The target is a DUF4332 domain-containing protein from an unclassified Methanobacterium, or possibly one domain of it. Its site is a patch of helices and loops, and the binder is a 125-residue nanobody, numbered sequentially rather than by an antibody scheme.

Target sequence: MSRNKKEPIDKLNNIGIKNTLHLFNRVKTPDDRNEVASETGLSNDEIMRLTKFCDLSRVKWMGPIFARLFLESKADTVEKLSESNPEILYEKLVEINNSKGYTKAKFVENDVRLCVNIAKMVPNVIKY

Starting nanobody: QVQLVESGGGVVQTGDSLMLSCTVSGHISSDSIMGWFRQTPRKQREFVAAINYSGDKTIYGNSVKGRFTVSRDNAKNMVYLRMNSLKPEDTAVYFCAVPDYSYDDDDHYDPNDYWGQGTQVTVSS

Co-folded model of the target and the binder:
């Protein structure tokens, strides 16, 4: 099978969404997300996952792997992350990474605690 | 694009105070947070402090909490780090950083953040 199938990023690029900031500005409300789904042909679930990913990616300096790890946990939005208990969340992320192998890099509870604290500084502008 | 220039480093004595400045040139988003990091030769870069755009929320690394204060002046595009009760362990190159929210590809969207060149702080015992 050839690689002619469009990826979600290609569909977003077709409507001028070329970076996380563009996506963030187009997915702030349910109506915004419905419009992007209509314009791209992506499913509501795909749009929701992209929305959460771009929301979480605003929690900086720990790299995108933490955004992927949080997305697989109950702390899958900036608001939920900011309210999380860092010790409990850390233990869950270790379980997730051991199961799925998202990163070979070691991380510690203080890394997660930093992410939780940075999330408290990030504006909660996505309306889910 | 965005350039960051740290200043205010120098050689001081244990117990002294010092204020670092970070000048930001270029356009930054009103959603931007800014951070201070430090690096010694044998350790990974350590988080020192961060401040949100409005300046009303701050976080500090455990080793500096209670001694350092981060602040900002958005009219001048400046971020400051006031360092009190300095210890020899605070000796490092200090960097300021601003996130780059660019989105490069679907597998590795992690943007390169903007970092300054750093300013050396040396605390004599």
């Amino acid at each position: 099978m050839s690689r002619n199938k469009k990826e979600p990023i290609d569909k977003l690029n077709n409507i001028g969404i070329k970076n996380t900031l563009h996506l963030f500005n187009r997915v702030k409300t349910p109506d915004d997300r419905n419009e992007v789904a209509s314009e791209t042909g992506l499913s509501n679930d795909e749009i929701m996952r992209l929305t959460k990913f771009c929301d979480l990616s605003r929690v900086k300096w720990m790299g995108p792997i933490f955004a992927r790890l949080f997305l697989e946990s109950k702390a899958d939005t900036v608001e939920k992350l900011s309210e999380s208990n860092p010790e409990i969340l850390y233990e869950k992320l270790v379980e997730i990474n051991n199961s799925k192998g998202y990163t070979k890099a070691k991380f510690v509870e203080n890394d997660v605690r930093l992410c939780v604290n940075i999330a408290k500084m990030v504006p909660n502008v996505i309306k889910y | 694009q965005v350039q960051l220039v740290e200043s205010g480093g120098g050689v001081v004595q244990t117990g002294d105070s010092l204020m670092l400045s970070c000048t930001v040139s270029g356009h930054i988003s009103s959603d931007s947070i800014m951070g201070w990091f430090r690096q010694t030769p044998r350790k990974q870069r350590e988080f020192v402090a961060a401040i949100n755009y409005s300046g009303d929320k701050t976080i500090y690394g455990n080793s500096v909490k209670g001694r350092f204060t981060v602040s900002r002046d958005n009219a001048k595009n400046m971020v400051y780090l006031r360092m009190n009760s300095l210890k020899p362990e605070d000796t490092a190159v200090y960097f300021c950083a601003v996130p780059d929210y660019s989105y490069d590809d679907d597998d590795h969207y992690d943007p390169n953040d903007y970092w300054g060149q750093g300013t050396q702080v040396t605390v004599s015992s």

At the outset, the target's W61 is surrounded by binder residues I33, F37, A50, A97, P99 and D113, while CDR2 gathers around the target's M121. All structures and binding effects here are computed estimates, untested by experiment.

The first mutant is D110W, at a CDR3 aspartate that rests against target P64. Its affinity is estimated to be higher than that of the starting design. The tryptophan reaches target F53, L56, S57, M62, G63, P64 and A67, and its backbone hydrogen-bonds to T20, while binder Y109 gains contacts too. A large ring probably suits this mostly nonpolar patch better than a carboxylate. This becomes the running best.

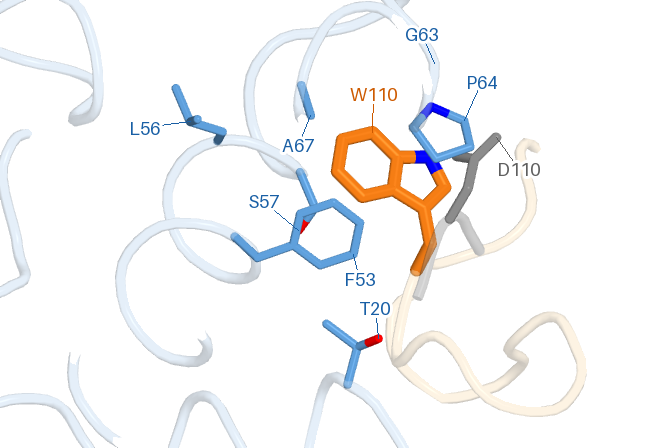
D110W, old side chain gray (overlaid on the new pose) and new orange, with target residues including F53, L56 and P64 in blue. Here and below, any dashes link polar atoms that lie close in one sampled model; only those that persist from model to model count as bonds in the text.

A97V changes a CDR3 alanine touching target W61. With it in place, the binder is predicted to outperform the running best. Valine meets the same ring, and its extra methyl groups plausibly fill the space more snugly. The substitution is kept.

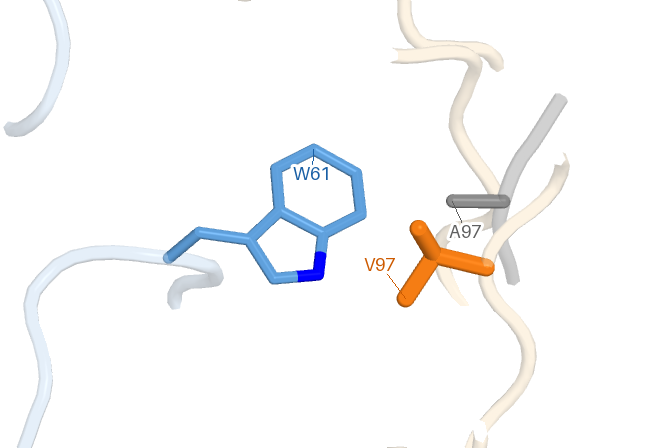
A97V beside target W61.

Consider P111D, at a CDR3 proline lying against target T20 and S57. It is predicted to hurt binding badly. The aspartate finds no stable partner, the pose shifts, and binder W110 loses target P64. Both the added charge and the loss of proline's rigidity could be responsible. Proline stays.

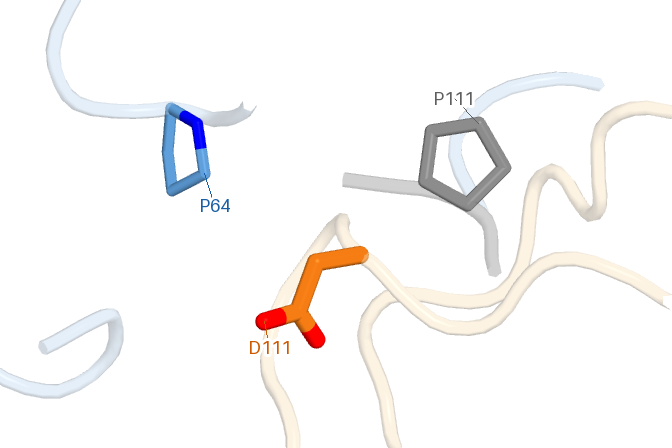
P111D near target P64, with the old binder overlaid on the new pose.

I51T+P111I replaces that proline again, along with a CDR2 isoleucine that grazes target M121. Predicted affinity is diminished versus the running best. T51 remains peripheral, while I111 meets target R58 and K60 in a shifted pose that loses contacts with F24, L21 and M121. Either substitution could be at fault, and neither is kept.

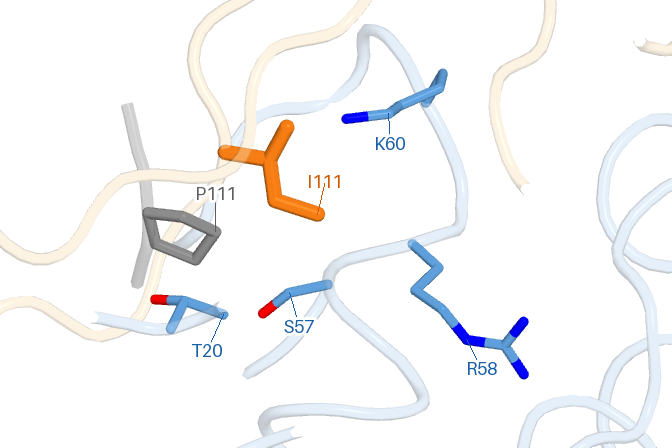
P111I with target T20, S57, R58 and K60.

A50S+I51V alters CDR2, where the alanine touches target W61 and the isoleucine skims M121. This mutant's affinity is estimated to be far lower than that of the running best. Serine still meets W61, but binder I33 loses target M121. A hydroxyl may be unwelcome beside the ring, or the smaller valine may support the loop less well. Both are dropped.

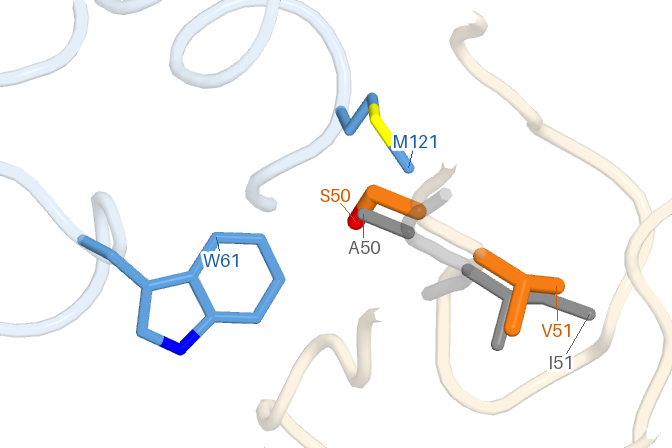
A50S+I51V with target W61 and M121.

Y101Q+W110T replaces two CDR3 aromatics: the tyrosine touches target N19 and L21 and makes backbone hydrogen bonds to T20, and the tryptophan covers the F53 patch. In the model, this binder falls far short of the running best. The pose moves, Q101 only brushes target L21 and K60, and T110 holds no lasting contact. Lost aromatic surface is the likely cost, and both rings stay.

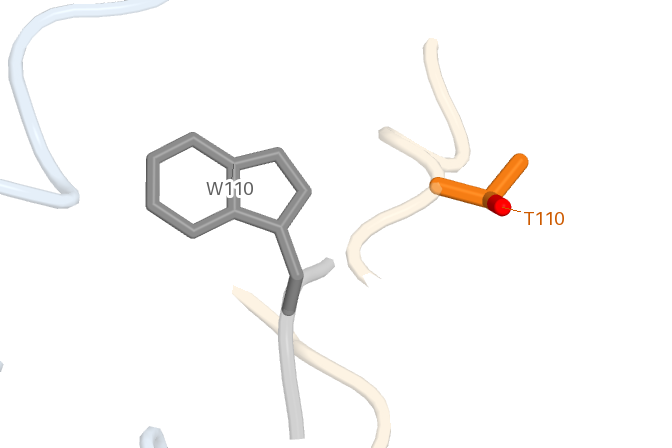
W110T, with the old binder overlaid on the new pose and no target residue close enough to draw.

Now take P99I+H108N in CDR3, where the proline currently has no stable contact and the histidine just reaches target R68. The pair is predicted to help binding. I99 lies against target K60 and W61, and N108 against N25. The pose shifts, bringing binder D31 to target P123 and giving binder Y101 a hydrogen bond to the target's R58 backbone. Fuller enclosure of W61 may explain the gain, though neither substitution is tested alone. Both are carried forward.

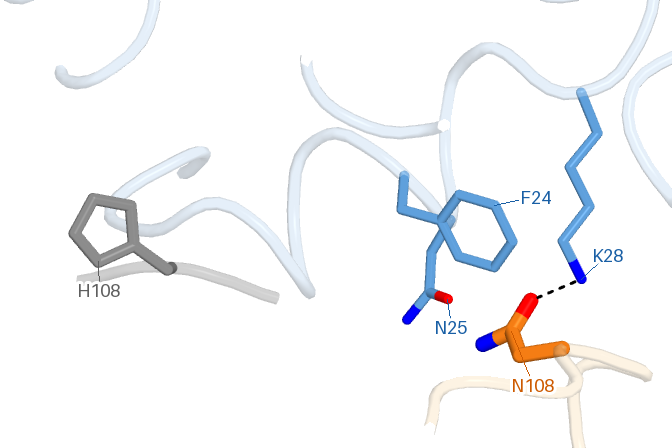
H108N with target F24, N25 and K28, the old binder overlaid on the new pose.

I33W+D113R changes a CDR1 isoleucine touching target W61 and M121, and a CDR3 aspartate now at the fringe of W61. Predicted affinity is sharply diminished. W33 keeps only M121, and R113 hydrogen-bonds to the target's K60 backbone. The pose moves, and framework F37 and F47 both lose target W61, although binder R45 picks it up. The bulkier residues may crowd the pocket, and the pair is discarded.

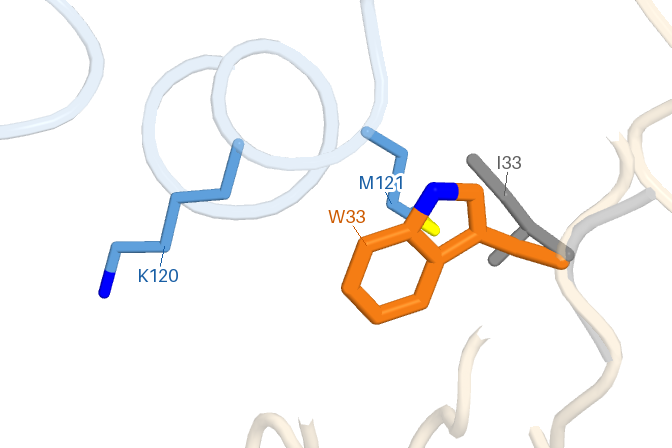
I33W with target K120 and M121, the old binder overlaid on the new pose.

N52S shortens a CDR2 residue that touches target M121. Its affinity is estimated to be close to that of the running best. Serine maintains the contact, suggesting that the amide is dispensable. The running best keeps N52.

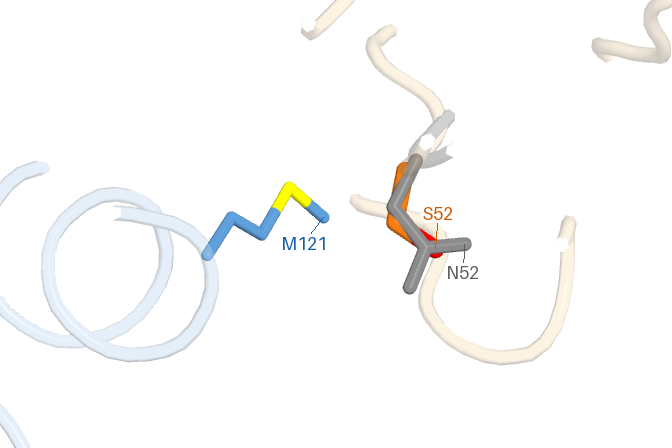
N52S beside target M121.

Y101D replaces the tyrosine that now lies on target V122 and P123 and hydrogen-bonds to the R58 backbone. With it, the binder is predicted to underperform the running best by a wide margin. No reliable pose emerges, so new contacts cannot be read, but a short, charged side chain would presumably suit that nonpolar surface poorly. It is not kept.

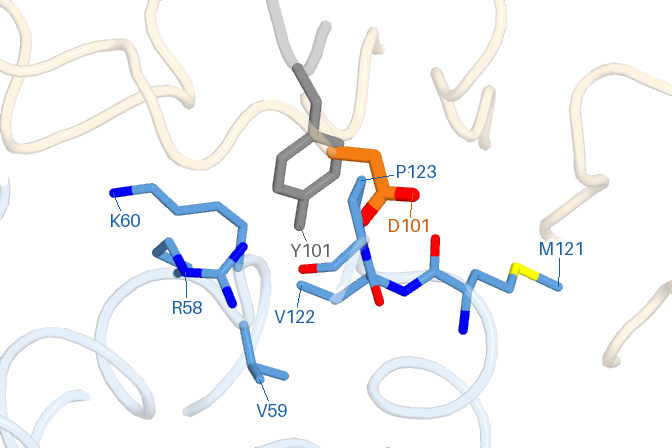
Y101D laid onto the earlier design's pose, near target R58, V122 and P123.

Turn to I99L+N108Y, where the isoleucine touches target K60 and W61 and the asparagine touches N25. Predicted binding hardly changes. Leucine keeps both partners, while Y108 meets target V125 and makes a backbone hydrogen bond to K28. Either aliphatic residue seems able to serve at position 99, and the running best stands.

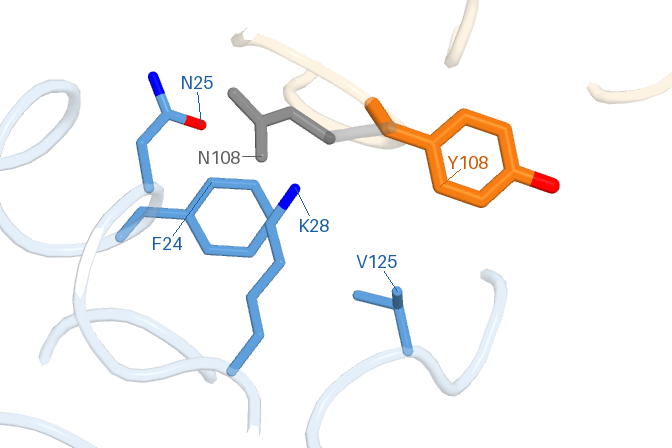
N108Y with target F24, N25, K28 and V125.

Y109I+P111V changes a CDR3 tyrosine on target V125 and the proline, which now sits against R58 and K60. Predicted affinity is retained. I109 touches target F24 and V125 and hydrogen-bonds through its backbone to N25, and V111 keeps R58. Binder W110, however, loses target T20, F24 and R58, so gains and losses may cancel. The pair is not adopted.

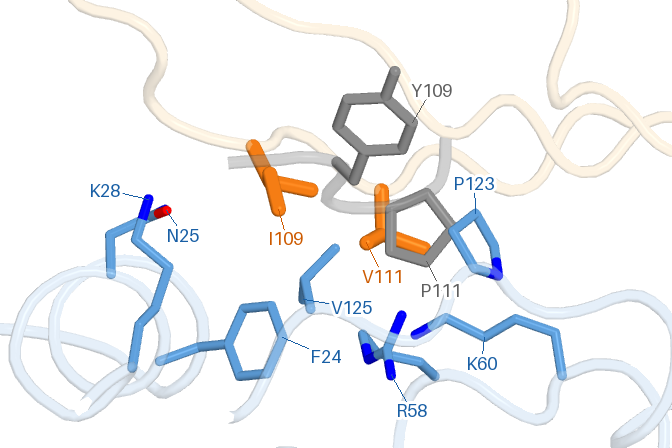
Y109I+P111V with target residues including F24, N25, R58 and V125.

D31F+Y101F+D107Q involves a CDR1 aspartate on target P123, the tyrosine on V122 and P123, and a CDR3 aspartate whose backbone hydrogen-bonds to K28. This mutant's affinity is estimated to be higher than that of the running best. Both phenylalanines touch target P123, and F101 keeps V122 while giving up the hydrogen bond to R58. Q107 only grazes target K28. A more hydrophobic cover for P123 is a plausible reason, though the credit cannot be divided. All three are carried forward.

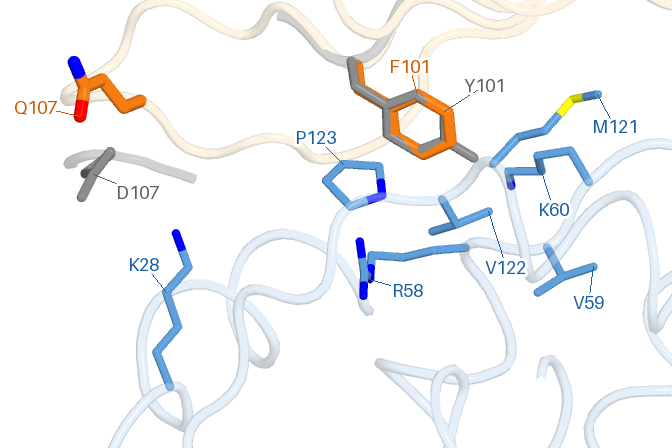
Y101F+D107Q with target residues including K28, R58, V122 and P123.

T58I+Y109T changes a CDR2 threonine at the edge of target M121 and the tyrosine now spanning P123 and V125. With these in place, the modelled binder greatly underperforms the running best. I58 stays marginal, and T109 merely brushes target F24, N25 and K28. Threonine may be too small and polar to replace the ring, although T58I could contribute. Neither is kept.

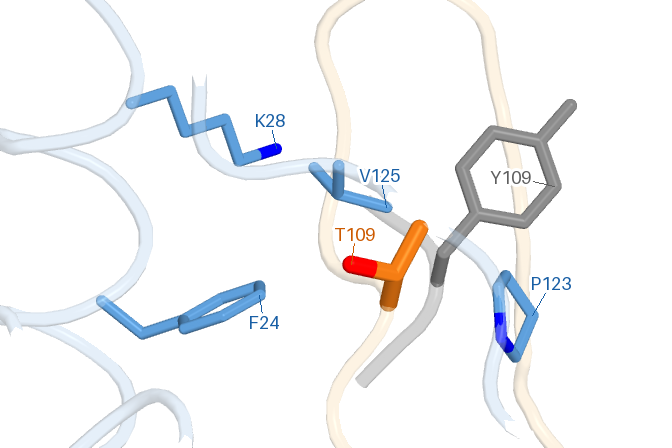
Y109T with target F24, K28, P123 and V125.

Next comes I51L+N108M+D113F. The isoleucine skims target M121, the asparagine's backbone hydrogen-bonds to K28, and the aspartate now hydrogen-bonds to W61. The combination is predicted to hurt binding severely. L51 and M108 make only glancing contact, while F113 leans on target K60 and W61. Losing those hydrogen bonds may matter, as may reshaping position 51, and the set is dropped.

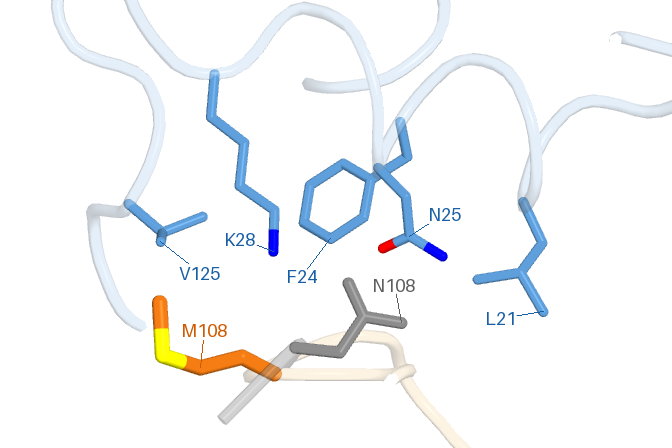
N108M with target L21, F24, N25, K28 and V125.

W110D restores the original aspartate where tryptophan now lies against target T20, L21, F24 and R58. Predicted affinity is greatly diminished. The aspartate has no persistent contact, and binder D113 loses its hydrogen bond to target W61. The ring appears valuable even with a different set of partners, and it stays.

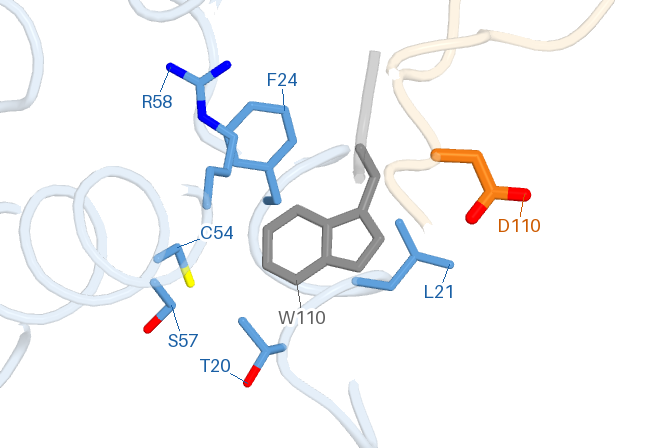
W110D with target residues including T20, L21, F24 and R58.

I59S changes a CDR2 isoleucine resting on target N117, I118 and M121. Its affinity is estimated to be about that of the running best. Serine touches only N117 but hydrogen-bonds to it, which may offset the lost nonpolar contact. I59 is retained.

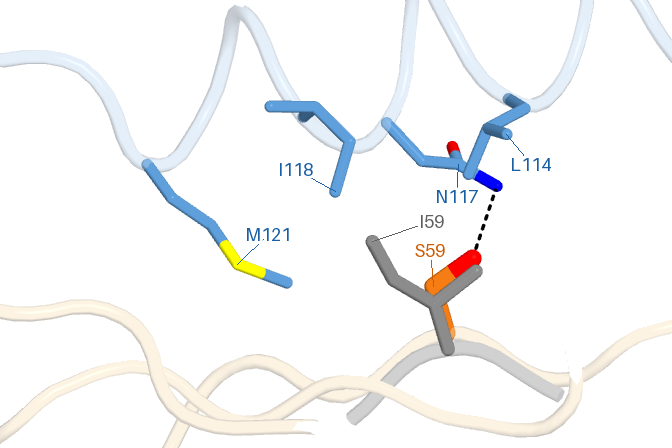
I59S with target L114, N117, I118 and M121.

F31V+I33V+N108L changes the phenylalanine on target P123, the isoleucine on W61 and M121, and the asparagine whose backbone hydrogen-bonds to K28. This binder is predicted to match the running best. V31 makes only light contact, V33 keeps both partners, and L108 meets target V125. These positions seem to tolerate the aliphatic replacements, unless their effects offset one another. None is adopted.

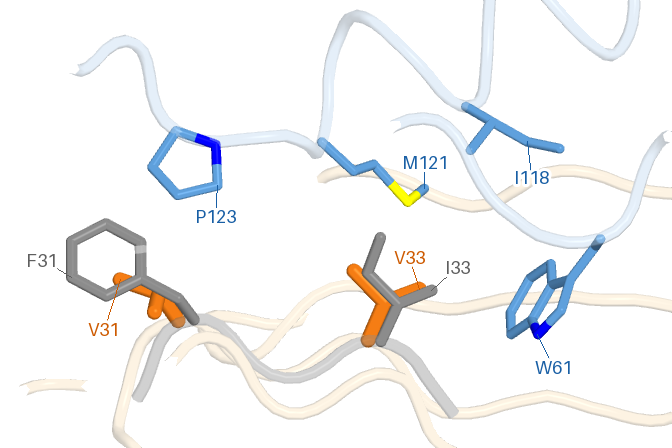
I33V+F31V with target W61, I118, M121 and P123.

The best design overall carries D31F+A97V+P99I+Y101F+D107Q+H108N+D110W. It is predicted to bind far better than the start, with a confidently modelled interface.

Final sequence: QVQLVESGGGVVQTGDSLMLSCTVSGHISSFSIMGWFRQTPRKQREFVAAINYSGDKTIYGNSVKGRFTVSRDNAKNMVYLRMNSLKPEDTAVYFCVVIDFSYDDDQNYWPNDYWGQGTQVTVSS

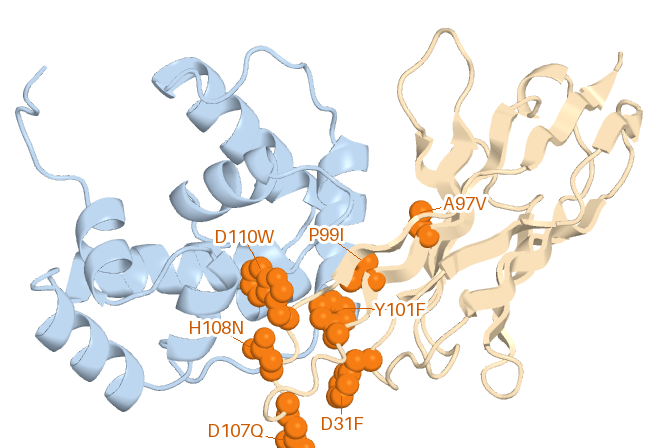
The final complex, target pale blue and binder pale orange, with side chains that differ from the start as orange spheres.

The predictions favor a nonpolar enclosure for target W61, built from binder I33, F37, F47, A50, V97 and isoleucine or leucine at 99, with a hydrogen bond from D113. They favor tryptophan at binder position 110, against target T20, L21, F24 and R58. Along the target's V122 to V125 loop, they favor an aromatic at binder position 101 and a sizeable hydrophobic residue at 109. There is more latitude near target M121, where binder positions 52 and 59 each accept serine, and some at 31 and 108.

The clearest thing to avoid is aspartate at binder position 101, 110 or 111. On the weaker evidence of combined substitutions, the predictions also argue against replacing I51, putting small polar residues at 109 or 110, and placing a hydroxyl at 50 or bulky side chains at 33 and 113, beside the target's W61.